The target is the helicase ATP-binding domain of the Dengue virus type 1 genome polyprotein.

Target sequence: DEVFKKRNLTIMDLHPGSGKTRRYLPAIVREAIKRKLRTLILAPTRVVASEMAEALKGMPIRYQTTAVKSEHTGREIVDLMCHATFTMRLLSPVRVPNYNMIIMDEAHFTDPASIAARGYISTRVGMGEAAAIFMTATPPGSVEAFPQSNAVIQDEE

Starting minibinder sequence: MSKPKKLSKKEVKKSVKDLEKFIAKFLKELFESPSSEGISEEELEKKIYNVFFFYMKDTNGEYYIKLFEKLFKKFIKRIFN

Predicted starting complex, target first:
Amino acid sequence: DEVFKKRNLTIMDLHPGSGKTRRYLPAIVREAIKRKLRTLILAPTRVVASEMAEALKGMPIRYQTTAVKSEHTGREIVDLMCHATFTMRLLSPVRVPNYNMIIMDEAHFTDPASIAARGYISTRVGMGEAAAIFMTATPPGSVEAFPQSNAVIQDEE
Amino acid sequence: MSKPKKLSKKEVKKSVKDLEKFIAKFLKELFESPSSEGISEEELEKKIYNVFFFYMKDTNGEYYIKLFEKLFKKFIKRIFN
């Protein structure tokens, strides 16, 4: 419940193979849809985007990547794209939706587009405009890498 | 070296060059596209500034804010002149 509140930045620091894409992501997305939150899902690569699409099969997701073949009704409130695609959208003439919920997989990536995307997300959360979840398997010093986080969810396995 | 530390001035300059390369590549593709339309230089400059700001916020930006601003101004001058 707290994960979906604006100004809340949650880090999901889960080991590889813990089921974050297969179990946690669908549950989070289902709840975001139930709460009618305009939601952004950021995948680090096209391969991960395809894996996410399989895990989210049957849900009303607007896939904005050629890695996923999909038909859209036009009523989807959840968008999925890669980190770099989102940052390019910030530069483009097209207005970026005011997402209320942002889920970023592999949030620890150091590519410049990923860094800018994290900065955008942190800014929106700090302004009280969005809630966010950063998913990562092995964050480098979670507290220092994500200083604005309100919560850390970890496992030992 | 074992502890996280602030990036040095040299490291910040190098990191910002990577951001500049990303933005420049996108802008080159945008301006070379026959379907690109309708954005003023002023509005594009504001969008670029926001991406610099977002990048700065996720790095050691507060420590080197004047350096980031200097690098941004040089980059904008190069892009639009």

All structures and binding changes here are computed, not measured, with rankings reflecting how a prediction model rates each variant's interface.

## Trial 1

What do V51I and K57T do, given that binder Val51 rests on target Leu91 and binder Lys57 only grazes target Gly119, Ser122, Thr123 and Gln148?

Prediction: The variant ranks about the same, so the starting sequence remains the working design. The larger Ile51 also reaches target Leu90, while Thr57 stays marginal. The added hydrophobic contact brings no evident gain in this pairing.

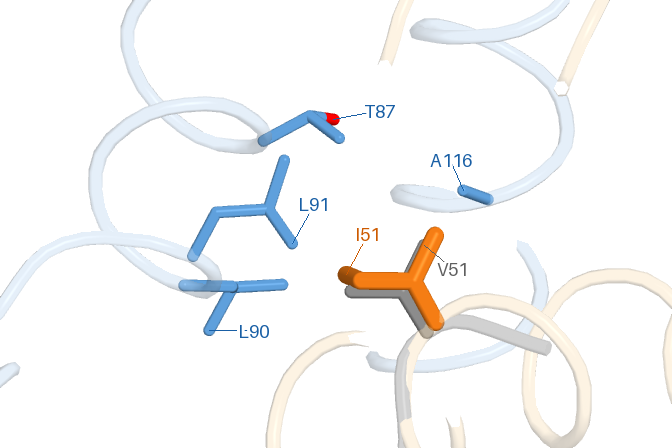
V51I beside target Thr87, Leu90, Leu91 and Ala116, with the old side chain gray, the new one orange and target residues blue. In every panel, a dashed line is a polar contact in that particular model; a bond that most other predictions lack is treated as absent in the text.

## Trial 2

How do I23W, K47N and D58Y fare? Binder Ile23 and Lys47 lie against target Leu91, and Lys47 hydrogen-bonds to the target's Ser92 backbone. Binder Asp58 touches target Ile115 and forms a salt bridge with target Arg118.

Prediction: They rank far worse, and the binder cannot be placed reliably. Crowding by the aromatic rings, asparagine's shorter reach or the lost charge could each be responsible.

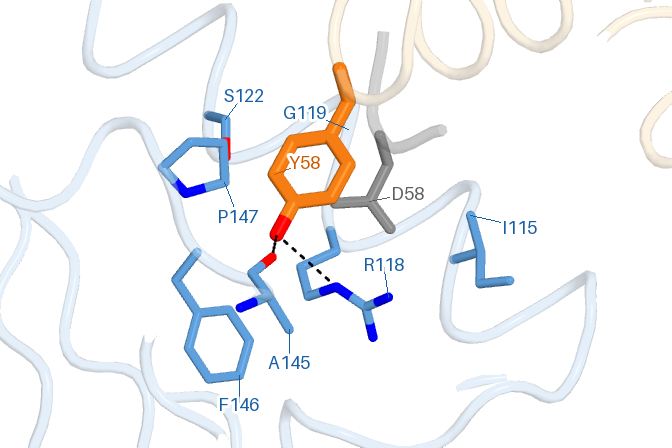
D58Y near target Ile115, Arg118 and Gly119.

## Trial 3

What follows from I39M, K47R and F53H? The binder's loop residue Ile39 sits on target Pro93, its Lys47 meets target Leu91 and Ser92, and its Phe53 brushes target Thr123.

Prediction: This set ranks far worse, leaving no trustworthy arrangement to inspect. Arginine preserves the positive charge at position 47, so that charge alone appears insufficient to sustain this combination.

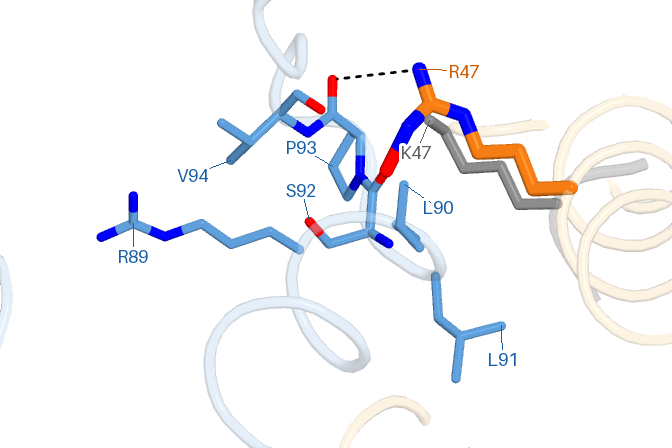
K47R beside target Leu91, Ser92 and Pro93.

## Trial 4

What about M1G and D18R? Binder Met1 has no lasting contact with the target, while Asp18, in the binder's first helix, touches target Pro112.

Prediction: The pair ranks far better and enters the working design. Arg18 keeps the contact with target Pro112 and adds a hydrogen bond to the target's Thr110 backbone. Arginine's length and hydrogen-bond donors suit it to reaching a backbone carbonyl. Since Gly1 stays out of the interface, D18R is the likelier contributor, though it is not tested alone.

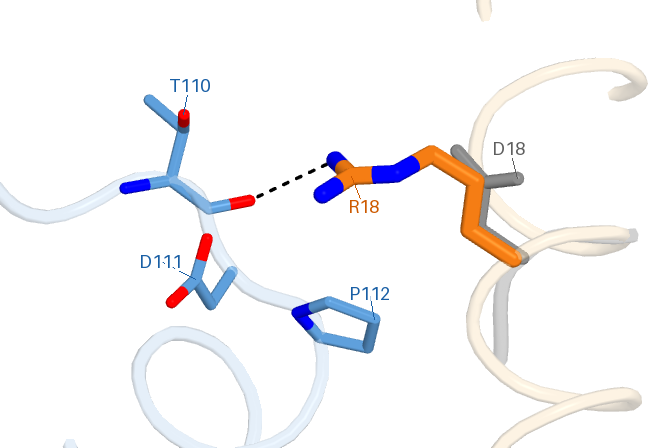
D18R with target Thr110, Asp111 and Pro112.

## Trial 5

Do K3G, L27V and I76L matter? Binder Lys3 skims target Glu144, while Leu27 and Ile76, in the binder's first and third helices, have no stable target partner.

Prediction: The result ranks worse and is dropped. None of the new residues engages the target, so the contacts offer little explanation. Altered packing within the binder is one possibility.

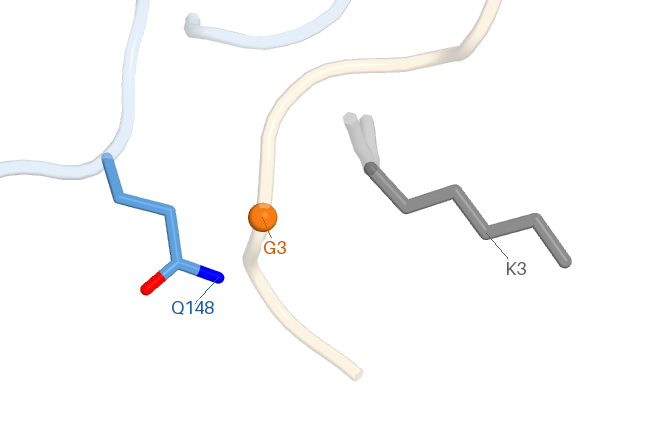
K3G near target Gln148, with the old binder laid onto the new pose.

## Trial 6

What happens with L30F, I39L and Y55F? Binder Leu30 lacks a regular target contact, binder Ile39 meets target Pro93, and Tyr55, in the binder's second helix, covers target Pro112, Ile115 and Ala116.

Prediction: The ranking is far worse, with no dependable model of the complex. Tyr55 loses only a hydroxyl and the other two sites stay hydrophobic, which suggests that similar chemistry is no guarantee of fit.

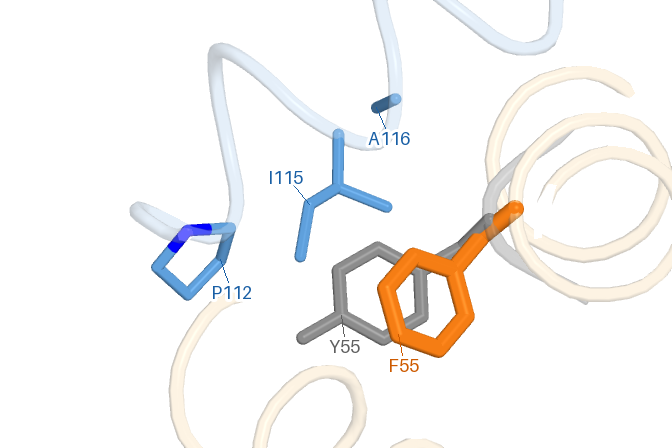
Y55F against target Pro112, Ile115 and Ala116.

## Trial 7

How does the design respond to I23L, K47R and F54M? Binder Ile23 and Lys47 share target Leu91, with Lys47 also bonded to target Ser92. Binder Phe54 nestles among target Leu90, Ala116, Gly119, Tyr120 and Thr123.

Prediction: It ranks far worse, and its position on the target becomes uncertain. Flexible methionine may fill this patch less well than a flat ring, but K47R is also common to this trial and trial 3.

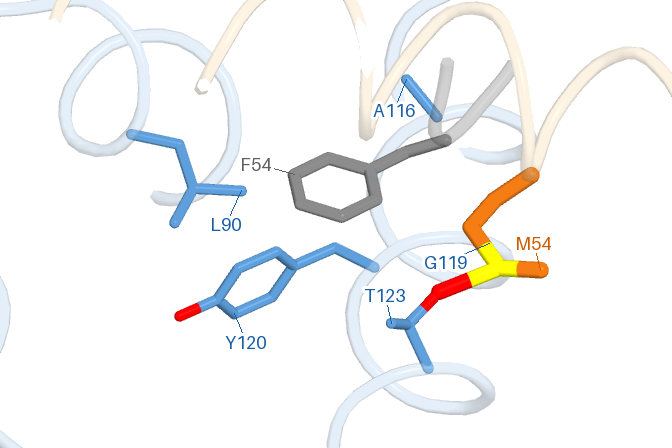
F54M among target Leu90, Ala116, Gly119, Tyr120 and Thr123.

## Trial 8

What comes of K3G, E37L and T59L? Binder Lys3 lightly touches target Glu144, binder Glu37 has no settled target contact, and Thr59, ending the binder's second helix, just reaches target Ile115.

Prediction: The variant ranks better, and all three mutations carry forward. Leu59 now sits against target Ile115, while Gly3 and Leu37 make no consistent contact. Matching an aliphatic target residue with another aliphatic side chain plausibly helps, although that effect is not isolated.

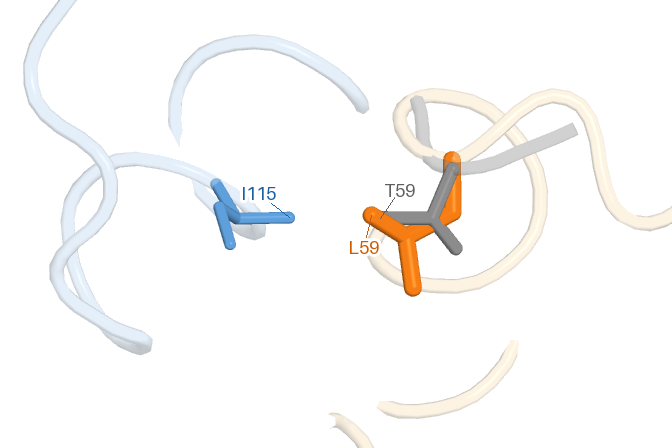
T59L next to target Ile115.

## Trial 9

Where do F26V, G38P and K57V lead? Binder Phe26 spans target Met88, Leu91 and Ser92, binder Gly38 is a loop residue without a firm target contact, and binder Lys57 grazes target Thr123.

Prediction: Together they rank better, giving a new working design. Val26 retains target Met88 and Leu91, Pro38 brushes target Pro93, and Val57 settles on target Gly119. Binder Pro4 loses target Glu144, and binder Phe22 loses target Met88. A stiffer loop, or nonpolar cover over the target's glycine, may outweigh those losses.

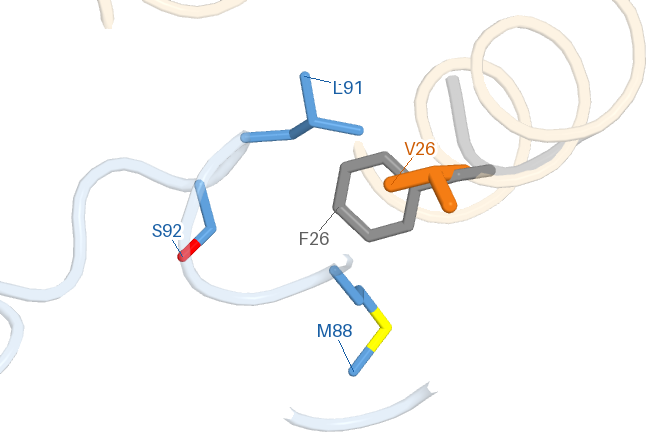
F26V beside target Met88, Leu91 and Ser92.

## Trial 10

What is the effect of I39W and D58W, where binder Ile39 leans on target Pro93 and binder Asp58 pairs with target Arg118 beside Ile115?

Prediction: The double mutant ranks worse. Trp39 touches target Ser92 and Pro93, and Trp58 spreads over target Ile115, Arg118, Gly119, Ser122, Phe134, Phe146 and Gln148. However, the salt bridge disappears and binder Val57 leaves target Gly119, so the extra bulk may disturb the existing fit.

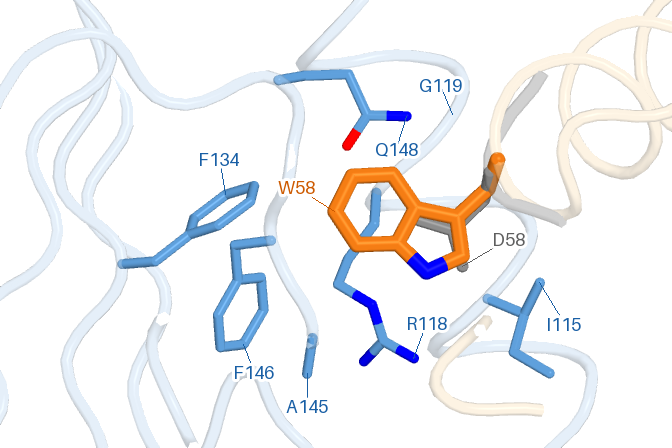
D58W among target Ile115, Arg118, Phe134 and Phe146.

## Trial 11

How do I23S, E29I and F53L compare? Binder Ile23 rests on target Leu91, while binder Glu29 and Phe53 only skim target Met88 and Thr123, respectively.

Prediction: They rank far worse than the working design, and no reliable binding position emerges. Small, polar serine may weaken the hydrophobic cluster around target Leu91, though either companion mutation could contribute.

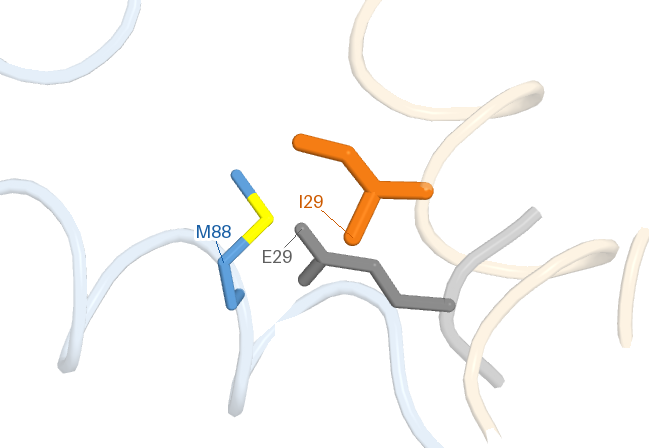
E29I near target Met88.

## Trial 12

What if I39A and D58N replace the binder's isoleucine on target Pro93 and its aspartate against target Ile115 and Arg118?

Prediction: The design ranks worse and is set aside. Ala39 no longer holds target Pro93. Asn58 keeps both neighbours, but trades the salt bridge for a hydrogen bond to target Arg118. Lost loop packing, or a similarly sized side chain without its charge, could explain the decline.

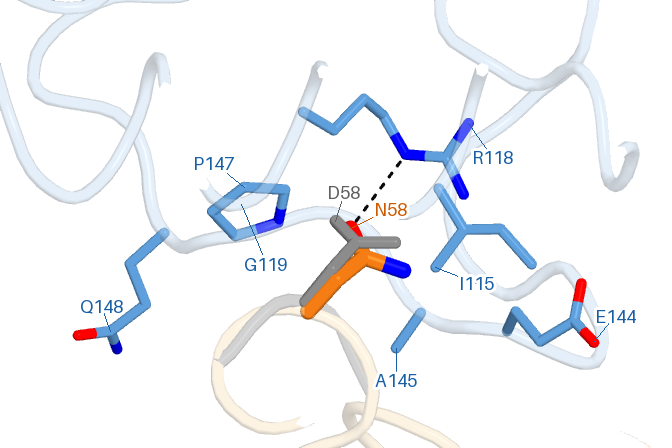
D58N beside target Ile115, Arg118 and Gly119.

## Trial 13

What do P38Y, V51I and N60Q bring? Binder Pro38 brushes target Pro93, binder Val51 meets target Leu91, and binder Asn60 has no persistent target partner.

Prediction: The ranking is essentially level, and the working design stands. Tyr38 remains peripheral, Ile51 again adds target Leu90, and Gln60 reaches target Pro147. As in trial 1, touching more of the target need not improve predicted binding.

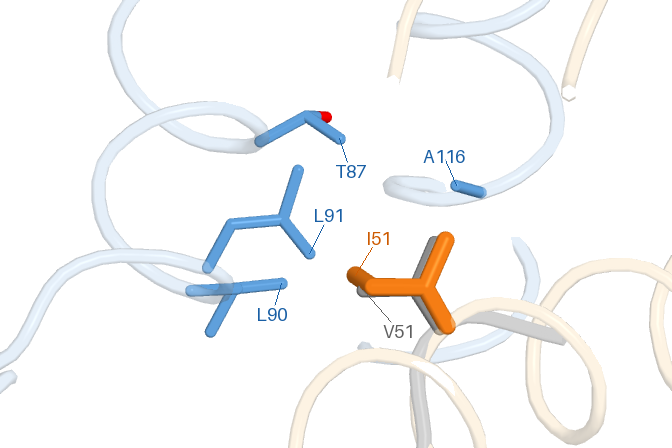
V51I with target Thr87, Leu90, Leu91 and Ala116.

## Trial 14

How do L37F and D58E play out? Binder Leu37 by now lies on target Pro93, and binder Asp58 touches target Ile115 while salt-bridging to target Arg118.

Prediction: This pair ranks worse. Phe37 keeps target Pro93, and Glu58 preserves the salt bridge while extending to target Gly119, which binder Val57 loses. The longer acid may crowd its neighbour, an effect that keeping the charge would not prevent.

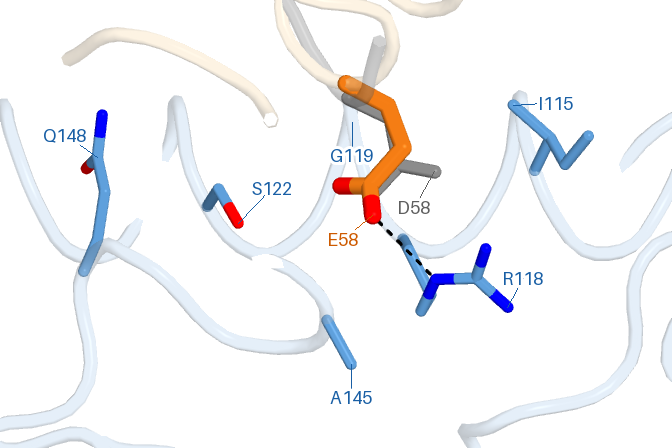
D58E near target Ile115, Arg118 and Gly119.

## Trial 15

What results from L30M and D58G? Binder Leu30 currently contacts target Ser92, and binder Asp58 still sits against target Ile115, charge-paired with target Arg118.

Prediction: The variant ranks better and becomes the working design. Met30 stays on target Ser92. Gly58 gives up the salt bridge, and its backbone hydrogen-bonds to target Arg118 instead. Removing the side chain may allow a closer approach, which fits the poorer rankings of variants carrying tyrosine, tryptophan, asparagine or glutamate here. L30M may share the credit.

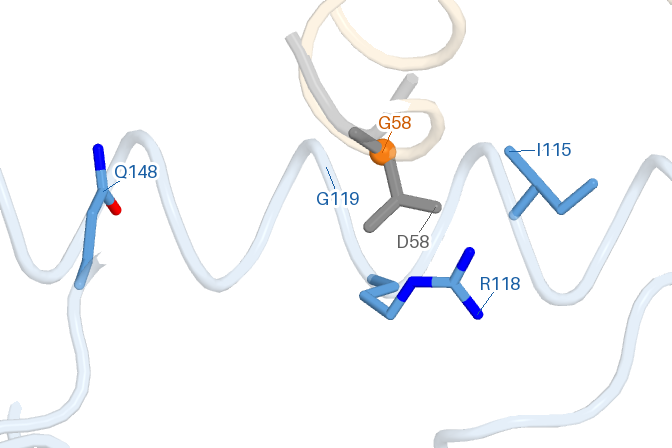
D58G with target Ile115, Arg118, Gly119 and Gln148.

## Trial 16

What about K13I, F54Y and N60G? Binder Lys13 is outside the interface, and binder Phe54 contacts target Leu90, Ala116, Gly119, Tyr120 and Thr123. Binder Asn60 now touches target Pro147 and hydrogen-bonds to the target's Ala145 backbone.

Prediction: The rank hardly moves, and the mutations are not kept. Tyr54 has the same partners as before, Ile13 remains uninvolved, and Gly60 loses its contacts. The hydroxyl seems tolerated and Asn60 dispensable, unless opposing effects cancel.

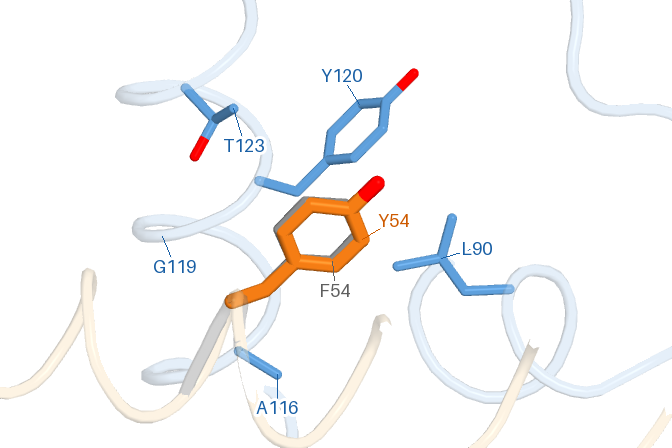
F54Y among target Leu90, Ala116, Gly119, Tyr120 and Thr123.

## Trial 17

How do F22D, P38L and Y55F fare? Binder Phe22 bridges target Thr87, Met88, Pro112 and Ala113, binder Pro38 grazes target Pro93, and binder Tyr55 covers target Pro112, Ile115 and Ala116.

Prediction: The combination ranks worse. Asp22 makes only glancing contacts and Leu38 has no steady one, while Phe55 keeps the tyrosine's partners. Binder Leu19 gains target Pro112, but binder Leu37 loses target Pro93. A short, charged side chain probably suits the largely nonpolar patch under position 22 poorly, though the other mutations may also cost something.

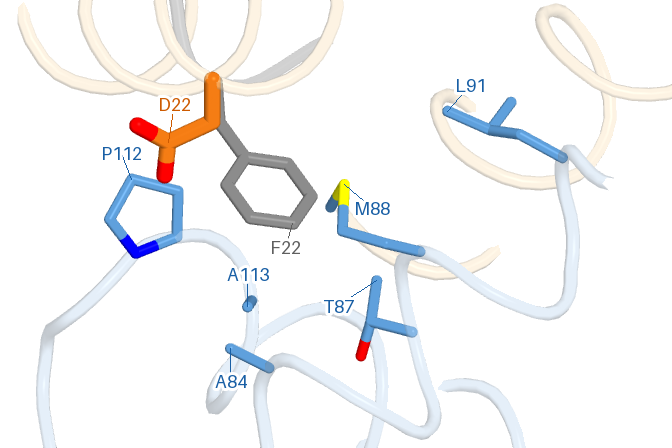
F22D near target Thr87, Met88, Pro112 and Ala113.

## The resulting design

The best design overall comes from trial 15 and ranks far better than the start. It carries M1G, K3G, D18R, F26V, L30M, E37L, G38P, K57V, D58G and T59L.

Final sequence: GSGPKKLSKKEVKKSVKRLEKFIAKVLKEMFESPSSLPISEEELEKKIYNVFFFYMVGLNGEYYIKLFEKLFKKFIKRIFN

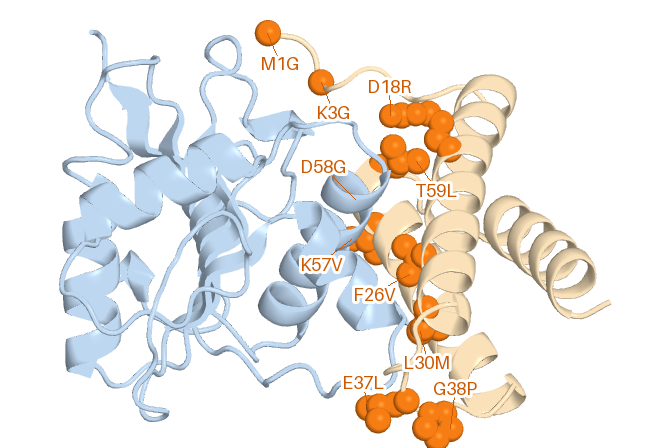
The whole final complex, with the target pale blue, the binder pale orange and side chains that differ from the start as orange spheres.

## What does this target want from a binder?

The predictions favor two helices presenting a closely fitted hydrophobic face. On the binder's first helix, aromatic Phe22 links target Met88 and Pro112, while aliphatic Ile23 and Val26 gather around target Leu91. On the second, Val51 joins that cluster, phenylalanine or tyrosine at 54 lies between target Leu90 and Tyr120, and Tyr55 covers target Pro112 and Ile115. Nonpolar Val57 and Leu59 extend this face to target Gly119 and Ile115, and Met30 and Leu37 meet the target's Ser92–Pro93 loop.

The favored polar contacts involve backbone atoms. The binder's long Arg18 and Lys47 reach the backbones of target Thr110 and Ser92, and its Gly58 offers its own backbone to target Arg118.

The predictions disfavor an acid at binder position 22 and extra bulk at 58. Every variant altering binder Ile23, Ile39, Lys47, Phe53 or Tyr55 also ranks worse or far worse, even with conservative replacements. Because the mutations always come in groups, these are grounds for caution at each position rather than proof of its individual role.